Mutations in a minibinder directed at the Kocuria ATP synthase epsilon chain

Target, the ATP synthase epsilon chain from Kocuria: MADPLIVEVVEVDQSVWNGEARQVIVNTMEGEIGILAGHVPVAGVLQEGRVIIDPTSGSRVEGRVDGGIVTVDNNRVTIVADHFREGAAAQK

Starting binder, 65 residues: MRFLVMRYRVSLSPHVGTDYEERFPIPSEGDLVDVLKRALRRVKEIRAEEPDNVTIVIRFALANQ

The site was a largely nonpolar surface of the target's strands, including Val10, Ala43, Val45, Ile69, Thr71, Thr78 and Val80, bordered by the acidic Glu8, Glu30, Asp73 and Asp82. The binder met it mainly with its first helix and third strand. All structures and binding effects described here were computational predictions, with no experimental measurement behind them. Every mutation was made in the binder, on the running best.

Round 1 introduced E29D and L36F in the helix, where Glu29 had formed a salt bridge with target Arg76 and Leu36 had rested against target Thr71, Thr78 and Val80. The variant was dropped, with far worse predicted binding. No reliable binding arrangement emerged, so contacts could not explain the loss or assign it to either mutation.

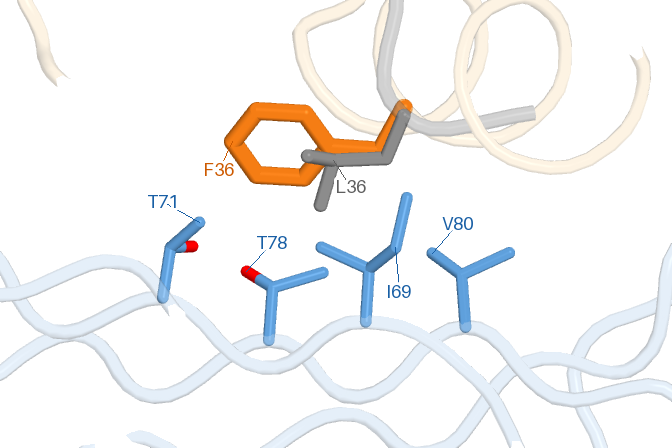
L36F is shown with the old side chain in gray, the new one in orange, and target Ile69, Thr71, Thr78 and Val80 in blue. Dashes in these pictures mark polar contacts in a single prediction; a bond that most other predictions lack is treated as absent in the text.

Round 2 paired the helix mutations L32H and L40V. Leu32 had grazed target Thr71 and Thr78, while Leu40 had covered target Gly68, Ile69, Val80 and Ala81. The variant was predicted to bind about as strongly and was not kept. Val40 retained only target Ile69 and Val80, while His32 hydrogen-bonded to target Thr71, so losses and gains may have cancelled.

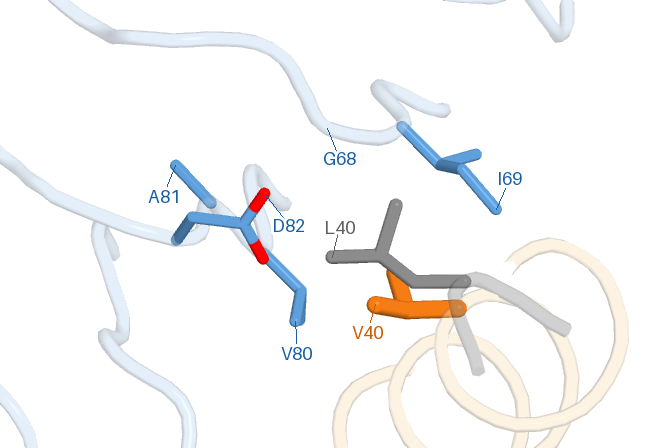
L40V is shown beside target Gly68, Ile69, Val80, Ala81 and Asp82.

Round 3 combined R2A in the first strand with I58L in the third. Arg2 had formed a salt bridge with target Asp73, and Ile58 had brushed target Val45. The computed consequence was weakened binding. The bridge disappeared and Leu58 remained marginal, but the lost charge pair could not be separated from any effect of reshaping the strand residue.

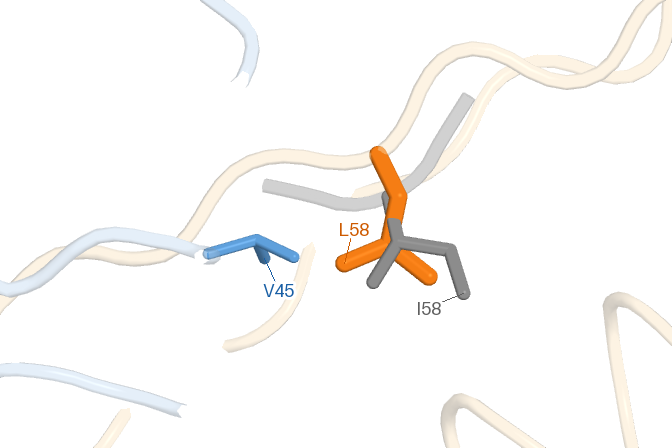
I58L is shown next to target Val45.

Round 4 tested L40F and L62W. Leu40 had lain on the target patch around Ile69, while Leu62, in the third strand, had only skimmed target Pro41, Val42, Ala43, Val72 and Asp73. The change seemed to help predicted binding, and the variant became the running best. Phe40 reached target Gly67 and gave up Val80. Trp62 pressed against target Pro41, Val42, Thr71 and Asp73 and hydrogen-bonded to the backbone of Val42 and Val72. Fuller coverage of this patch plausibly contributed, although neither mutation was tested alone.

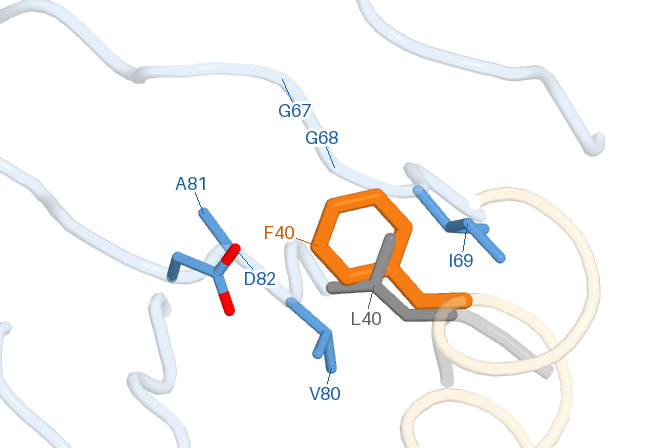
L40F is shown with target Gly67, Gly68, Ile69, Val80, Ala81 and Asp82.

Round 5 placed R59L and A61V in the third strand. Arg59 had lain against target Glu30 in a salt bridge, and Ala61 had scarcely reached target Ala43. With these mutations, the modelled binder appeared to bind less tightly. Leu59 still touched target Glu30 but could not complement its charge, a possible cost, and Val61 made no lasting contact.

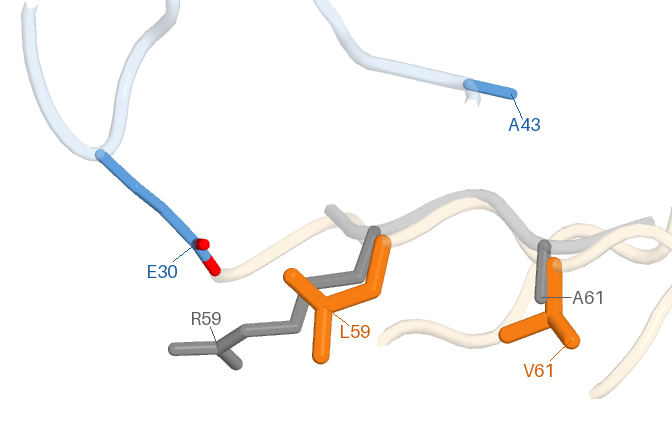
R59L and A61V are shown with target Glu30 and Ala43.

Round 6 introduced F40N and R59N, replacing the ring on target Gly67, Gly68, Ile69 and Ala81 and the partner of target Glu30. With both present, the binder's hold was predicted to loosen. Asn40 hydrogen-bonded to target Asp82 but covered only Gly68 and Ile69, and Asn59 hardly reached target Glu30. The new bond apparently did not repay the lost packing and charge pairing.

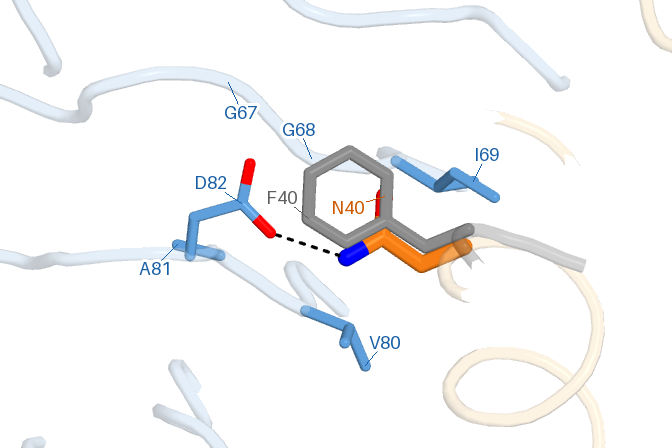
F40N is shown among target Gly67, Gly68, Ile69, Val80, Ala81 and Asp82.

Round 7 combined A61F and W62V. Ala61 had grazed target Ala43, and Trp62 had occupied the target patch around Val42 and Thr71. The variant was discarded, with much worse computed binding. Neither new residue kept a stable contact. Vacating the patch with no other side chain taking over was a likely cause, though Phe61 may also have interfered.

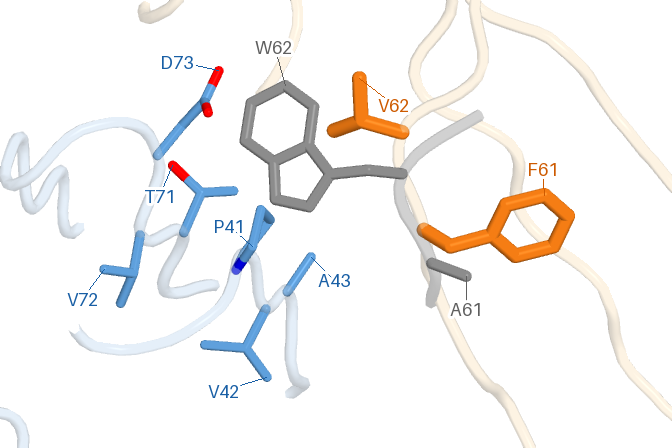
W62V and A61F are shown with target Pro41, Val42, Ala43, Thr71, Val72 and Asp73.

Round 8 tested R2Q and L36A. Arg2 had paired with target Asp73, and Leu36 had sat on target Thr71, Thr78 and Val80. The variant was expected to bind far less strongly. Both replacements made only faint contact, and several other binder residues shifted their packing. Alanine probably left the middle of the interface underfilled, although the salt bridge was lost at the same time.

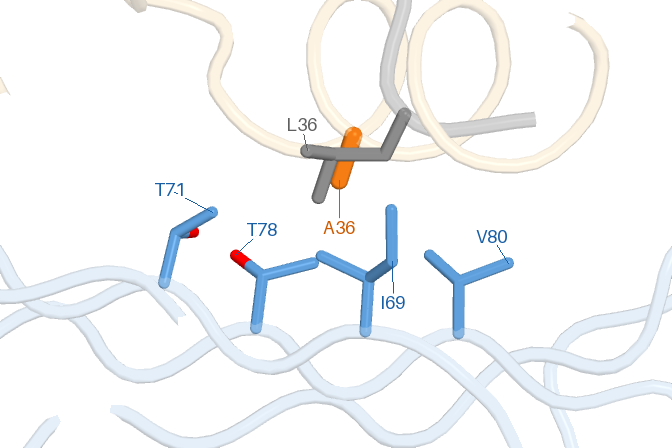
L36A is shown facing target Ile69, Thr71, Thr78 and Val80.

Round 9 introduced E50H and W62D. Glu50, in a loop, had made no consistent target contact, whereas Trp62 had covered target Pro41, Val42, Thr71 and Asp73. The predicted consequence was strengthened binding, and both mutations joined the running best.

Neither new residue held on to the target, but the third strand's contacts were rearranged. Binder Phe60 left target Val45 for the patch vacated by the tryptophan, binder Ile58 gained target Ala43 and Gly44, and binder Arg59 lost target Glu30. This suggested that the strand had slid about two residues along the target, perhaps seating its nonpolar side chains better. The share of each mutation remained unresolved.

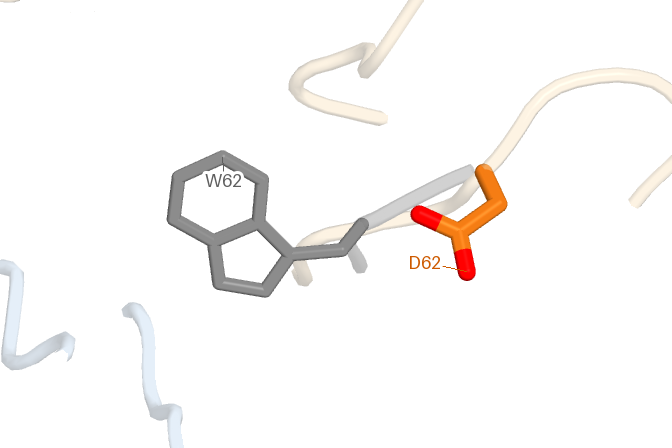
W62D is shown with the old binder laid onto the new pose and no target residue near enough to be drawn.

Round 10 paired R2D with K37R. Arg2 had bridged to target Asp73, while Lys37, in the helix, had leaned on target Val12 and hydrogen-bonded to its backbone. The change seemed to do essentially nothing to predicted binding and was not retained. Arg37 preserved the hydrogen bond, Asp2 lost contact, and binder Phe40 and Lys44 added packing. The bridge to target Asp73 therefore appeared dispensable, at least in this combination.

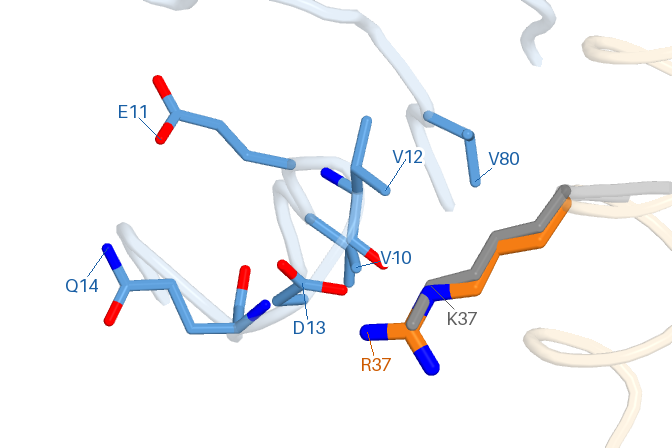
K37R is shown beside target Val10, Glu11, Val12, Asp13, Gln14 and Val80.

Round 11 tested V33R and F60Q. Val33, in the helix, had touched target Val10, and Phe60 had covered target Pro41, Val42, Ala43, Thr71 and Asp73. With these mutations, the modelled binder appeared to bind far less tightly. Arg33 gained a salt bridge to target Glu8, and Gln60 hydrogen-bonded to the backbone of target Val42 and Val72 but packed only against Val42. The polar gains apparently could not offset losing the ring, enlarging position 33, or both.

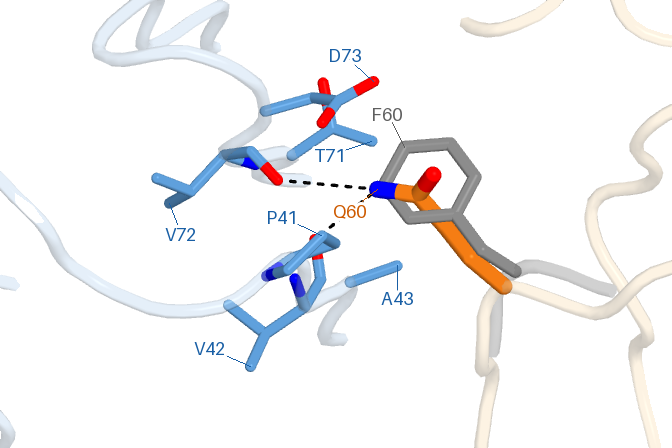
F60Q is shown with target Pro41, Val42, Ala43, Thr71, Val72 and Asp73.

Round 12 combined E29P and F40I. Glu29 had by then only brushed target Asn74, and Phe40 had spanned target Gly67, Gly68, Ile69 and Ala81. With this pair present, the binder's hold was expected to loosen. Pro29 made no regular contact, Ile40 traded target Gly67 and Ala81 for Val80, and binder Val43 lost target Val45. Isoleucine may have seated the helix differently, or proline may have disturbed it.

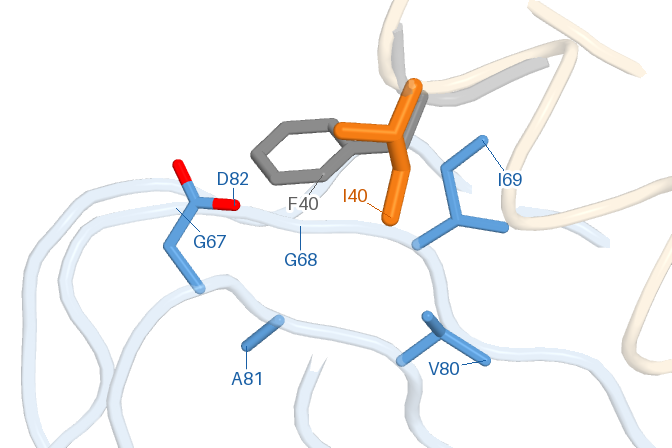
F40I is shown against target Gly67, Gly68, Ile69, Val80, Ala81 and Asp82.

Round 13 introduced V33I and F40L, altering the contacts with target Val10 and the target patch around Gly68. The variant showed no clear gain or loss in predicted binding, and the running best stood. Ile33 added target Thr78, while Leu40 covered target Gly68, Ile69, Val80 and Ala81. These nonpolar exchanges probably buried a similar surface.

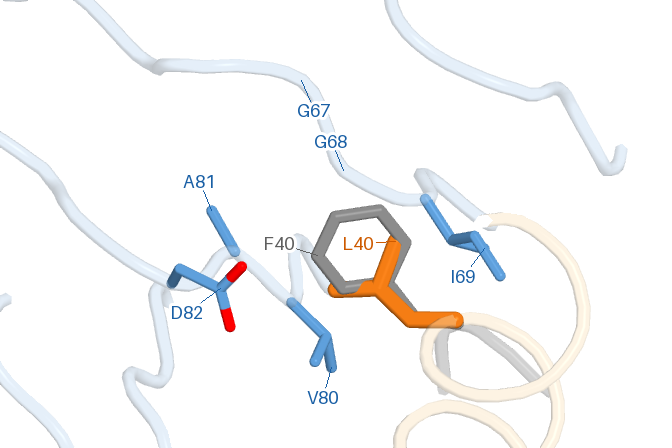
F40L is shown with target Gly67, Gly68, Ile69, Val80, Ala81 and Asp82.

Round 14 paired F40L with R47Y, farther along the helix. Phe40 had lain on the same patch, and Arg47 had skimmed target Met29 and Val45. The variant was computed to bind about as strongly and was not carried forward. Leu40 repeated its contacts, and Tyr47 settled against target Met29 without evident net benefit. Leucine again seemed an adequate substitute for phenylalanine at position 40.

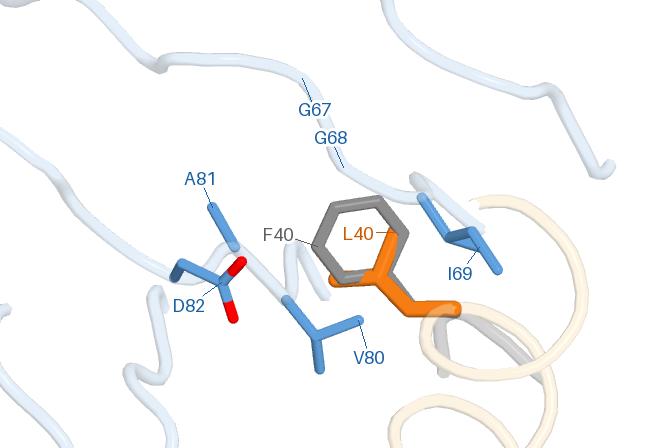
F40L is shown near target Gly67, Gly68, Ile69, Val80, Ala81 and Asp82.

Round 15 tested R2K and V33W, at the residues that had met target Asp73 and Val10, respectively. The predicted consequence was greatly weakened binding. Lys2 kept the salt bridge and Trp33 spread over target Glu8, Val10 and Ser15, but binder Leu36 lost target Ile69. The bulky indole may have disturbed the fit of the helix, although its effect was not isolated.

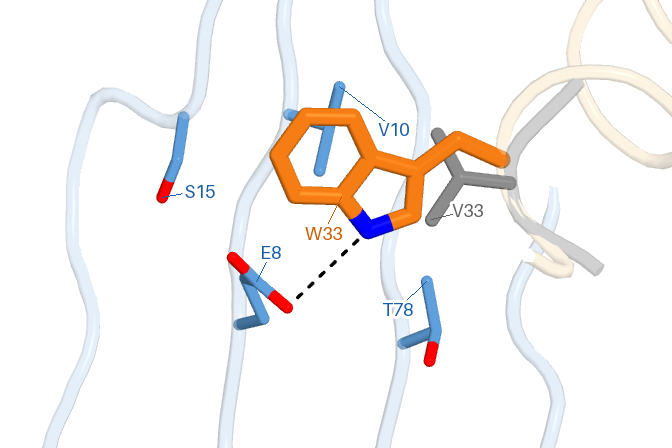
V33W is shown with target Glu8, Val10, Ser15 and Thr78.

Round 16 combined R2F and A39I. Arg2 had paired with target Asp73, and Ala39, in the helix, had just reached target Ile69. The change seemed to hurt computed binding. Ile39 packed against target Ile69, but Phe2 found no stable partner and binder Phe60 lost target Asp73. Because the bridge had been expendable in round 10, these contacts offered no clear explanation.

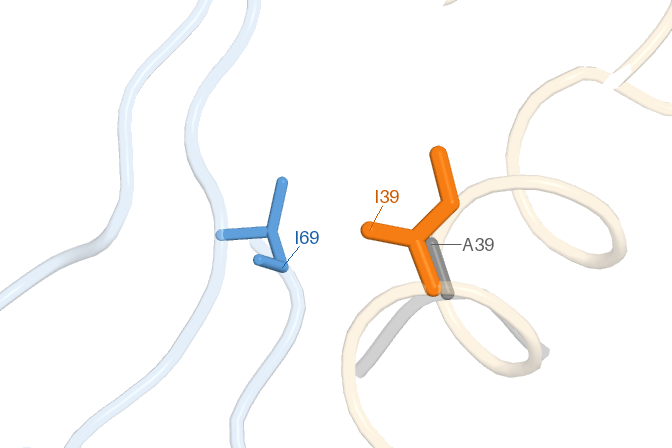
A39I is shown next to target Ile69.

Round 17 introduced L32N and F40I. Leu32 had lightly touched target Thr71 and Thr78, and Phe40 had covered target Gly67, Gly68, Ile69 and Ala81. With these mutations, the binder was predicted to bind far less tightly. Asn32 hydrogen-bonded to target Thr71, Ile40 shifted onto target Val80, and binder Val43 again lost target Val45, hinting at a poorer helix fit. Binder Asp31 also approached the like-charged target Glu8, though it had done so in round 2 without a net penalty.

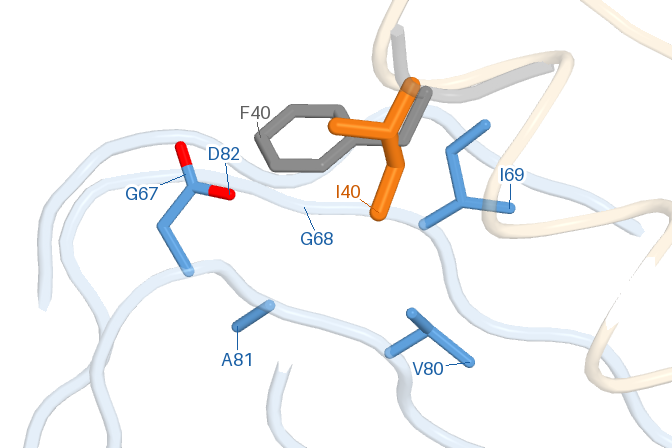
F40I is shown beside target Gly67, Gly68, Ile69, Val80, Ala81 and Asp82.

Round 18 tested R47E and F60L. Arg47 had grazed target Met29 and Val45, and Phe60 had covered target Pro41, Val42, Ala43, Thr71 and Asp73. With both in place, the binder's hold was predicted to loosen. Glu47 hardly touched target Met29, and Leu60 fell short of target Thr71 and Asp73. Leucine was probably too small for the patch, though added negative charge near an acidic site may also have mattered.

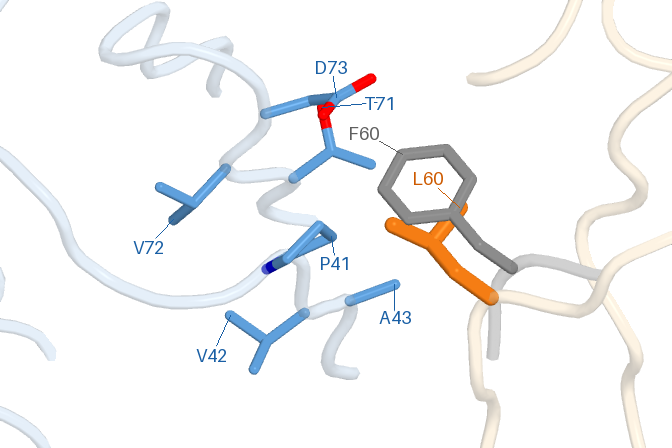
F60L is shown with target Pro41, Val42, Ala43, Thr71, Val72 and Asp73.

The overall best design came from round 9 and carried L40F, E50H and L62D, the last reached by way of tryptophan. Its interface was modelled with confidence, and its predicted binding was far better than that of the starting binder.

Final binder: MRFLVMRYRVSLSPHVGTDYEERFPIPSEGDLVDVLKRAFRRVKEIRAEHPDNVTIVIRFADANQ

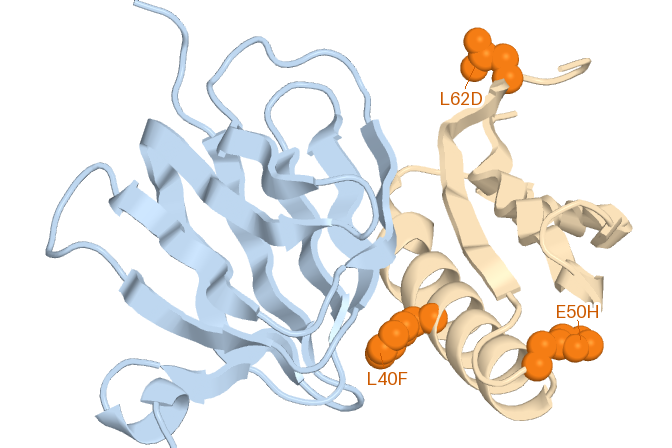
The whole final complex is shown with the target in pale blue, the binder in pale orange, and side chains differing from the start as orange spheres.

Taken together, the predictions favored a closely fitted nonpolar face built from the binder's helix and third strand, although paired mutations left each positional preference an inference. On the helix they favored valine or isoleucine at position 33 against target Val10, leucine at 36 over target Ile69, Thr71, Thr78 and Val80, and phenylalanine or leucine at 40 over target Gly68, Ile69 and Ala81. On the strand they favored an aromatic ring spanning target Pro41, Val42, Thr71 and Asp73, supplied first by binder Trp62 and finally by Phe60. Binder Ile58 and Val43 completed the nonpolar face around target Val45.

At the rim, lysine or arginine at binder position 37 bonded to the backbone of target Val12, and binder Lys44 and Arg2 paired with target Asp82 and Asp73, though the first bridge was never varied and the second appeared replaceable. The predictions disfavored variants with arginine or tryptophan at 33, alanine or phenylalanine at 36, asparagine or isoleucine at 40, or no aromatic side chain on the patch around target Val42. They gave no reward for trading nonpolar packing for extra hydrogen bonds.